Side-chain replacements in an antibody against CbpM

The target is the chaperone-modulator protein CbpM from Providencia, and the sequence used may represent just one domain. Its binding site spans helices, a strand region and loops, mixing acidic side chains with aromatic and aliphatic ones. The binder is an antibody Fv.

Target sequence: MEQFAPLTIVDFCVHTGLIEDELYEIVGLGIVQPIEMNNQWLFDEQSIIIVKRAVRLYHELEIDWPGIAMAINLLDQNEILRRENEILRLQLGRFID

Starting antibody: VH: EVQLLESGGGLVQPGGSLRLSCAASGFTISSVNMNWVRQAPGKGLEWVSSINSRRGRIYYADSVKGRFTISRDNSKNTLYLQMNSLRAEDTAVYYCAGLLISEKSGVWGQGTTVTVSS VL: DIQMTQSPSSLSASVGDRVTITCRSSQRIIRRLNWYQQKPGKAPKLLIFVASLLASGVPSRFRGSGSETDFTLTISGLQPEDSATYYCQQWGLGIQTFGGGTKVEIK

Folding the sequences together gives this model.
């Protein structure tokens, strides 16, 4: 297995398609959490996954990054609620069926 | 090497107009979120307006909305602030500013003074 | 709009002292806070960005901390050249807000 080396800001932007101001903004919004080491930001593999999803939504929705942050939070909450609903339906099905 | 230079300030009567310019060198202005920030004599810093880098979304402080217009000319690497219907409370030093994240540096001009008085 | 309450408005301290300046936002801003230093007649200078990252060329005696709503700038071992006014600034939701400033004077 190849070990993923954390990316610097420049390499991360190239890899994800972000520009520097966008990365600054999405870290400030909490969309992604950098590893802070020696007064530098480093980004791991999970960060790439998170940010590529955010960038895809950004291009699809034509809204600003604060709107993307809200959309991501709502999508994640929706998925949590969907999973809870399915668990509850399975539990009820044992009693109804 | 990285520099911002404001110009266009001056003395103007209430109700008048001025256009401020901010020439950038050492970086591409369209790749950076750019801001106008002002400071009235003896007062603190007040954000005025911004224009985002990629999509050019524009924001204004409520105190200037409808009177001021931010813009940029990427071919001249220059940021502008058109100020109309000027009031005495617009008297300030006006700065343009941006943040170069990978260089861990802020870039600010030295400011241009706008005085609005009869 | 997000209000930034900066305190104290002024302070006086001796060389070598530890100085603490706080900013409190009216809403959760996560890490969307910068700190600036301004000396009379000069443009502001970035000290700290995104709550905790030290800007290039800024001495390590400056530290930013906090998240969400409560933020602190700490100067450990105050020097004569640190006499200035310090501002916090929130950003990132379109509208930006500076704190009222803290004037730091050397006794």
């Amino acid at each position: 297995m190849e070990q993923f080396a954390p990316l610097t800001i420049v390499d991360f932007c190239v890899h994800t398609g972000l520009i520097e101001d966008e990365l600054y903004e999405i870290v400030g919004l909490g969309i992604v959490q950098p590893i802070e080491m020696n007064n530098q930001w480093l980004f791991d593999e999970q960060s790439i996954i998170i940010v590529k999803r955010a960038v895809r939504l950004y291009h699809e929705l034509e809204i600003d990054w604060p709107g993307i942050a809200m959309a991501i939070n709502l999508l994640d909450q929706n998925e949590i609620l969907r999973r809870e609903n399915e668990i509850l339906r399975l539990q009820l099905g044992r009693f109804i069926d | 090497e990285v520099q911002l230079l404001e110009s266009g300030g001056g003395l103007v009567q209430p109700g008048g107009s001025l256009r401020l310019s901010c020439a950038a060198s050492g970086f591409t202005i369209s790749s950076v979120n750019m801001n106008w920030v002002r400071q009235a004599p003896g007062k603190g810093l007040e954000w005025v307006s911004s224009i985002n880098s990629r999509r050019g979304r524009i924001y204004y402080a409520d105190s200037v909305k409808g009177r001021f217009t931010i813009s940029r000319d990427n071919s001249k690497n220059t940021l502008y602030l058109q100020m109309n219907s000027l009031r005495a409370e617009d008297t300030a030093v006006y700065y343009c500013a941006g943040l170069l994240i990978s260089e861990k540096s802020g870039v600010w001009g030295q400011g241009t003074t706008v005085t609005v008085s009869s | 709009d997000i209000q930034m309450t900066q305190s104290p408005s002024s302070l006086s301290a001796s060389v070598g002292d530890r100085v603490t300046i706080t900013c409190r936002s009216s809403q959760r801003i996560i890490r969307r806070l910068n700190w600036y230093q301004q000396k009379p007649g000069k443009a502001p200078k970035l000290l700290i960005f995104v709550a905790s990252l030290l800007a290039s060329g800024v001495p390590s005696r400056f530290r930013g901390s906090g998240s969400e709503t409560d933020f602190t700038l700490t100067i450990s071992g105050l020097q004569p050249e640190d006499s200035a006014t310090y501002y916090c600034q929130q950003w990132g939701l379109g509208i930006q807000t500076f704190g009222g400033g803290t004037k730091v004077e050397i006794k």

Binder residues carry the prefix H: for the heavy chain or L: for the light chain, while target residues have none. Numbering runs sequentially along each chain, without an antibody numbering scheme. Each trial is compared with the parent, the best design up to that point. All structures and binding changes here are computational predictions, not experimental observations.

Trial 1. L:Arg32Phe replaces an arginine in CDR-L1 that rests against Gly28 and Leu29 of the target. The replacement is predicted to diminish binding, and the parent is kept. The variant cannot be placed on the target with confidence, so its contacts are unknown. A rigid ring may be unable to follow the surface as arginine does, and losing a positive charge may matter near so many acidic residues.

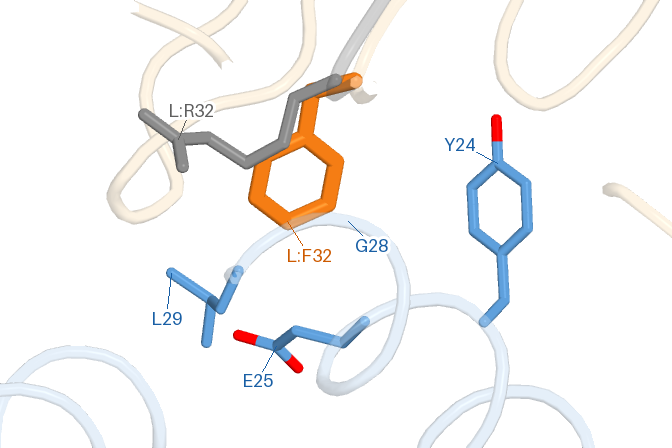
L:Arg32Phe beside Tyr24, Glu25, Gly28 and Leu29, with the old side chain in gray, the new one in orange and target residues in blue. Dashes in these pictures mark polar contacts in a single prediction; the text follows the consensus of the predictions, so the two can differ.

Trial 2. L:Leu53Met alters a CDR-L2 residue that lies against Asn39 and Trp41. The modelled interface improves, and this variant becomes the parent. Methionine keeps both contacts and also reaches Gln40. Its unbranched, flexible chain probably fits this partly polar, partly aromatic surface more closely than leucine does.

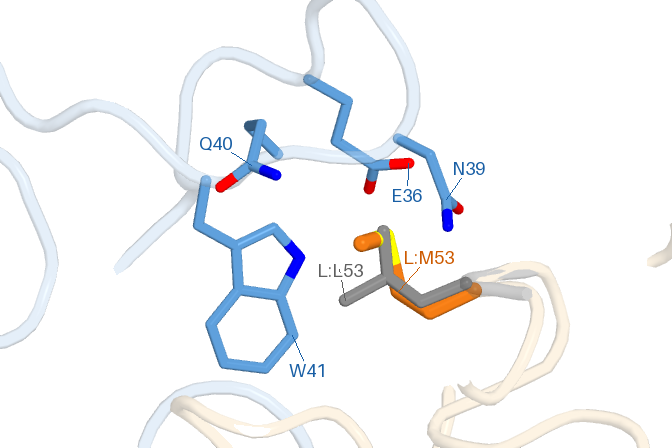
L:Leu53Met with Glu36, Asn39, Gln40 and Trp41.

Trial 3. L:Ile30Ala shortens a CDR-L1 side chain in contact with Leu29. Predicted binding is essentially unchanged, so isoleucine stays. Alanine still touches Leu29, suggesting that the extra carbons contribute little. Elsewhere, L:Phe49 gains contact with Trp41, and H:Arg55 loses its hydrogen bond to the Tyr58 backbone.

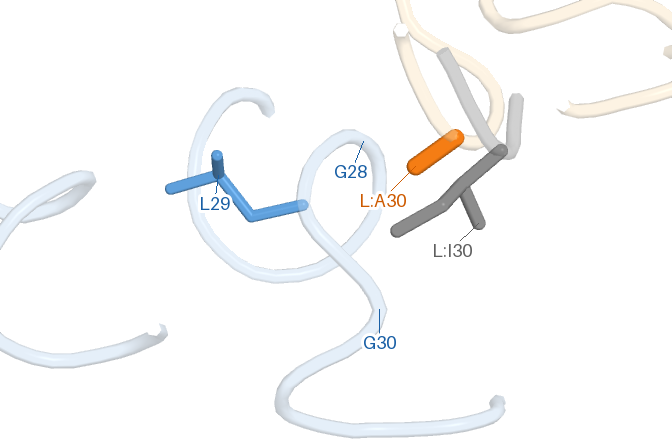
L:Ile30Ala with Gly28, Leu29 and Gly30.

Trial 4. L:Arg31Phe exchanges the CDR-L1 arginine that forms a salt bridge with Glu36 for an aromatic residue. The variant is predicted to bind much worse and is set aside. No reliable binding arrangement emerges. Phenylalanine cannot pair with a carboxylate, and its ring may also fit poorly here, but the two effects cannot be separated.

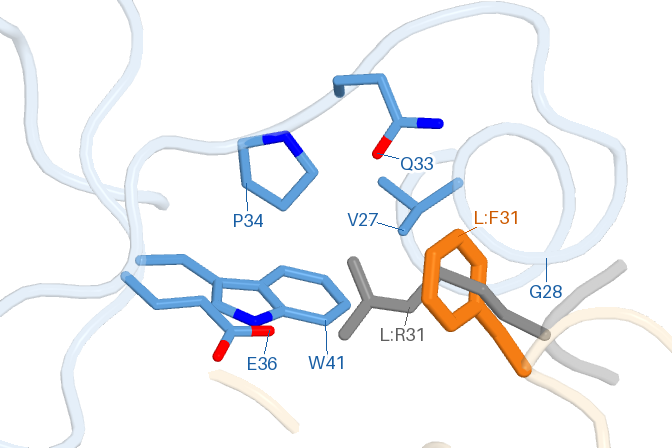
L:Arg31Phe with Val27, Gly28, Gln33, Pro34, Glu36 and Trp41.

Trial 5. H:Val32Asn puts an amide in CDR-H1, where valine only grazes Asp21. The predicted effect is neutral, and the parent stands. Asparagine sits more firmly against Asp21 but adds no hydrogen bond, while H:Arg57 loses a salt bridge with Asp64. Closer contact alone seems to offer little here.

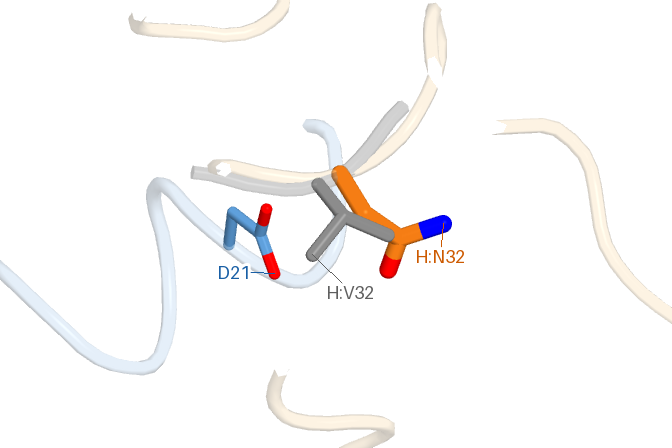
H:Val32Asn with Asp21.

Trial 6. H:Arg55Tyr changes a CDR-H2 residue that lies against Tyr58 and donates a hydrogen bond to its backbone. This is expected neither to help nor to hurt, and arginine is retained. The new ring keeps the contact with Tyr58 without the hydrogen bond, and the bridge from H:Arg57 to Asp64 is lost. Neither polar interaction appears essential, although aromatic packing may offset their loss.

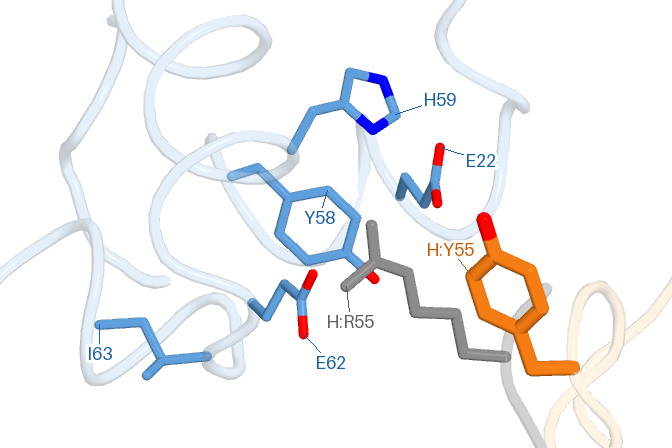
H:Arg55Tyr with Glu22, Tyr58, His59, Glu62 and Ile63.

Trial 7. L:Leu93Phe enlarges the CDR-L3 side chain that meets Pro66. The variant is predicted to bind about as well as the parent and is not adopted. Phenylalanine also meets Pro66, and L:Arg31 gains contact with Gly28. Aromatic rings often pack well on proline, but leucine apparently covers this one adequately.

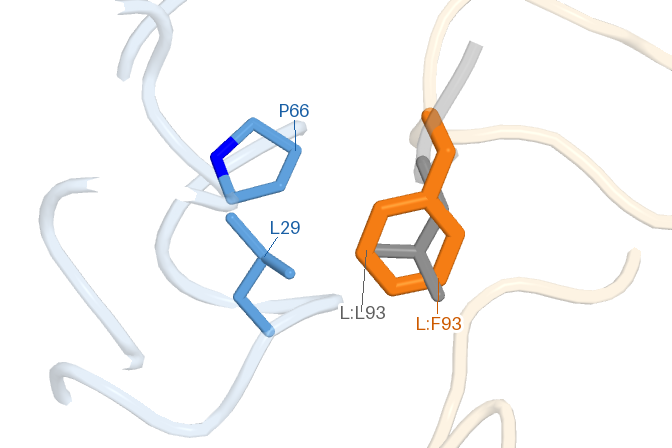
L:Leu93Phe with Leu29 and Pro66.

Trial 8. H:Ile101Leu substitutes an isomer for the CDR-H3 residue that contacts Glu20 and Tyr24. The replacement is predicted to boost binding and is carried forward. Leucine retains those neighbors and adds Ile9, Leu23 and Trp41. Since size and hydrophobicity hardly change, shape is the likely cause: branching one carbon farther from the backbone seems to let the side chain reach into this nonpolar pocket.

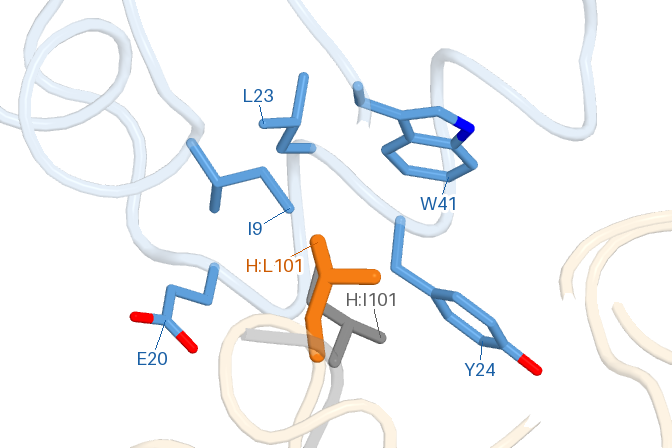
H:Ile101Leu with Ile9, Glu20, Leu23, Tyr24 and Trp41.

Trial 9. L:Met53Ser puts a small polar residue in place of the methionine, which now touches Glu36, Asn39, Gln40 and Trp41. The modelled interface is of similar quality, and methionine remains. Serine hydrogen-bonds to Glu36 and Trp41 and still packs on the latter, as L:Phe49 now does too. Meanwhile, L:Arg31 and L:Ser52 lose their bonds to Glu36, and H:Arg55 loses its bond to the Tyr58 backbone. The new interactions plausibly make up for the old. This also suggests that the lost salt bridge alone does not explain trial 4.

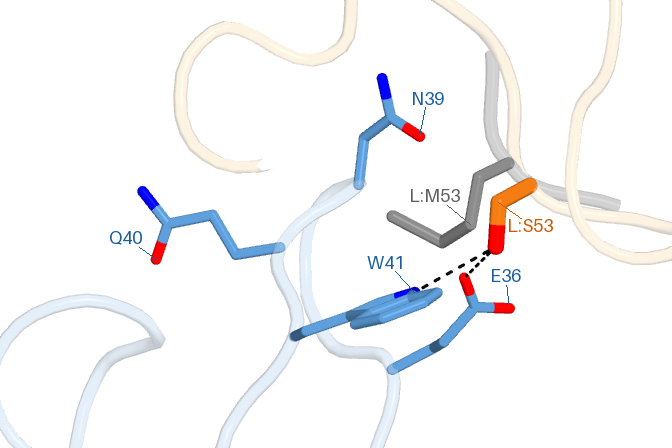
L:Met53Ser with Glu36, Asn39, Gln40 and Trp41.

Trial 10. H:Ser53Ala removes a hydroxyl from a CDR-H2 residue that only brushes Ile19 and Asp21. No appreciable change in binding is predicted, and the parent is kept. Alanine makes the same faint contacts, so the hydroxyl seems dispensable in this parent.

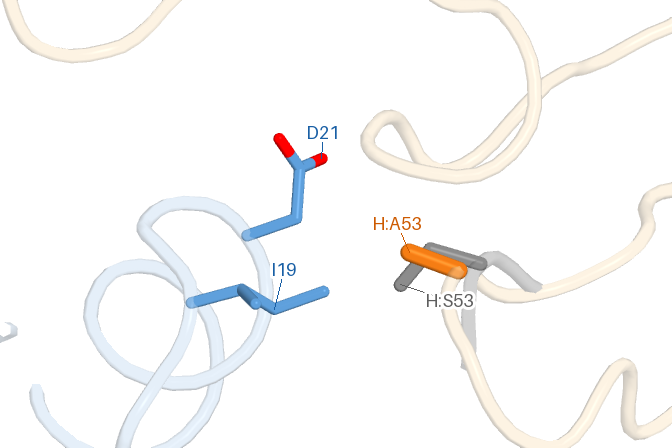
H:Ser53Ala with Ile19 and Asp21.

Trial 11. L:Ser52Lys introduces a positive charge in CDR-L2, where serine hydrogen-bonds to Glu36. The predicted effect is negligible, so serine stays. Lysine makes only glancing contact with Glu36 and Asn39 and forms no salt bridge. A nearby opposite charge does not guarantee pairing, perhaps because a long, mobile side chain can remain in solvent.

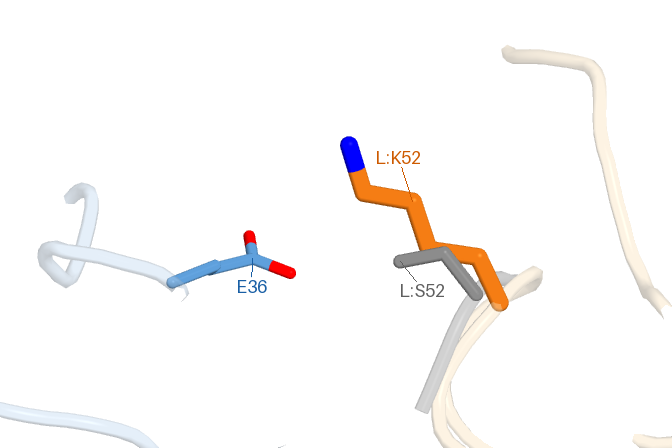
L:Ser52Lys with Glu36.

Trial 12. H:Tyr59Gly removes a CDR-H2 side chain that, in this parent, scarcely reaches Asp64. Binding is expected to hold steady, and the replacement is not taken up. Glycine has no consistent target contact, while L:Arg31 gains contact with Gly28. That a whole ring can go suggests this position is peripheral.

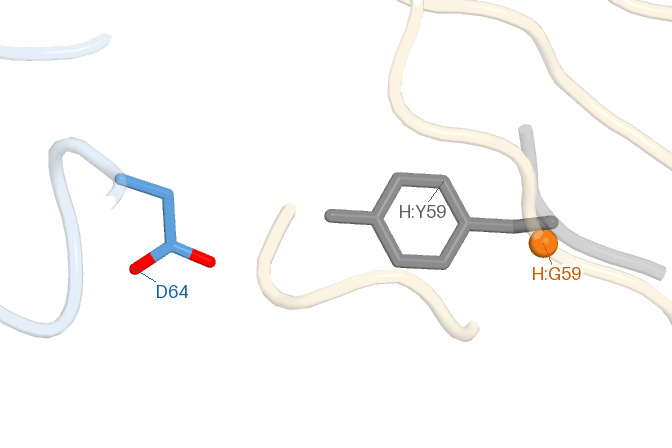
H:Tyr59Gly with Asp64.

Trial 13. H:Asn33Thr changes a CDR-H1 residue that packs against Asp21 and hydrogen-bonds to it through both backbone and side chain. The predicted effect is positive, making this variant the new parent. Threonine preserves both hydrogen bonds but gives up the packing, and H:Arg57 no longer packs against Asp64. These contacts do not explain the gain. One possibility is that the shorter, more constrained side chain presents its hydrogen-bonding group at less cost.

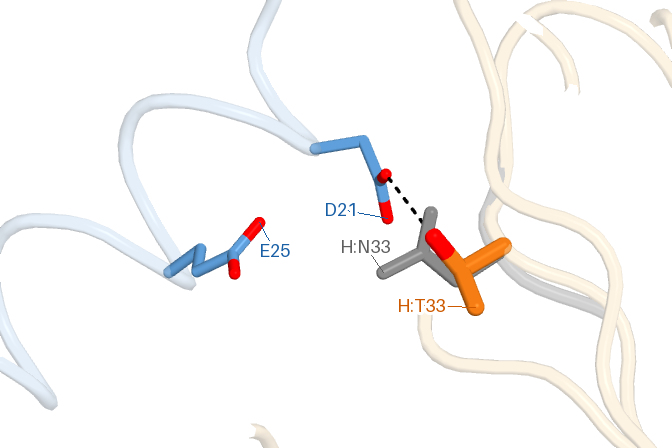
H:Asn33Thr with Asp21 and Glu25.

Trial 14. L:Ile30Trp places a large ring in CDR-L1, where isoleucine touches Leu29. The modelled interface deteriorates, and the parent is retained. Tryptophan nevertheless reaches Pro66 and Met70 as well as Leu29. L:Arg32 gains a salt bridge with Glu25, L:Phe49 meets Trp41, and H:Ser53 trades packing on Asp21 for a backbone hydrogen bond, but H:Arg55 loses both hydrogen bonds to Tyr58. Since alanine is tolerated here, the added bulk may shift the antibody into a poorer fit despite the extra contacts.

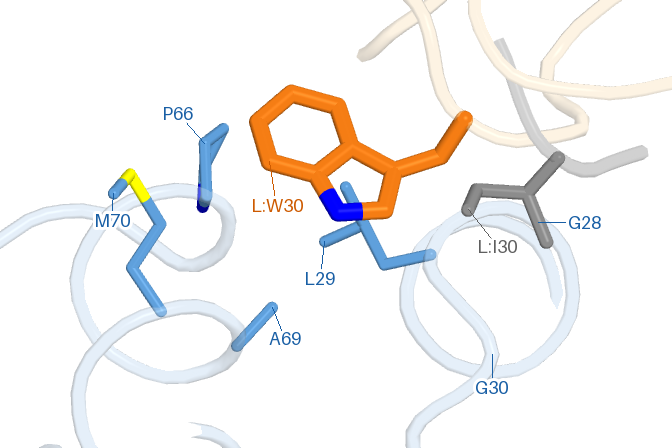
L:Ile30Trp with Gly28, Leu29, Gly30, Pro66, Ala69 and Met70.

Trial 15. L:Leu93Phe is applied to a parent that now also carries H:Leu101 and H:Thr33, with L:Leu93 still resting on Pro66. The variant is predicted to bind neither better nor worse, and leucine stays. Phenylalanine again contacts only Pro66, so the two side chains seem interchangeable in both backgrounds.

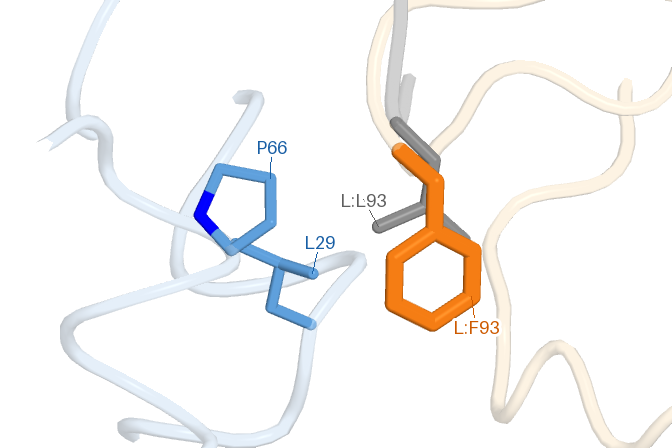
L:Leu93Phe with Leu29 and Pro66.

The best design is the product of trial 13 and carries L:Leu53Met/H:Ile101Leu/H:Asn33Thr. It is predicted to bind far better than the starting antibody, though confidence in its modelled interface is only moderate.

Final antibody: VH: EVQLLESGGGLVQPGGSLRLSCAASGFTISSVTMNWVRQAPGKGLEWVSSINSRRGRIYYADSVKGRFTISRDNSKNTLYLQMNSLRAEDTAVYYCAGLLLSEKSGVWGQGTTVTVSS VL: DIQMTQSPSSLSASVGDRVTITCRSSQRIIRRLNWYQQKPGKAPKLLIFVASMLASGVPSRFRGSGSETDFTLTISGLQPEDSATYYCQQWGLGIQTFGGGTKVEIK

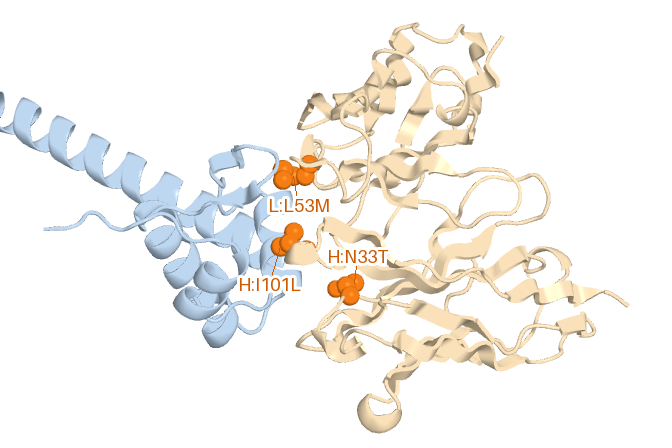
The final complex, with the target in pale blue, the binder in pale orange and side chains that differ from the start as orange spheres.

The predictions favor a binder that fits closely around Tyr24 and Trp41. Leucine is preferred to isoleucine at H:101, where it also reaches Ile9 and Leu23. At L:53, methionine is preferred to leucine, and a hydrogen-bonding serine does about as well. H:Leu99, L:Asn34, L:Val50 and L:Trp91 also contact Tyr24, although their contributions are untested.

Around this center, the modelled interface answers the target's acidic residues with hydrogen-bond donors and positive charges. Threonine is favored over asparagine at H:33, facing Asp21, and arginine over phenylalanine at L:31 and L:32, beside Glu36 and Gly28. The final model also pairs H:Ser102 with Glu20, H:Arg54 with Glu22 and H:Arg57 with Asp64, none of these binder residues having been varied.

H:32, H:53, H:55, H:59, L:52 and L:93 accept the replacements tried with little predicted effect. The choices to avoid are phenylalanine at L:32 and especially L:31, and tryptophan at L:30, where a small or medium aliphatic residue suffices. Overall, the predictions favor modest refinements of side-chain shape over added aromatic bulk.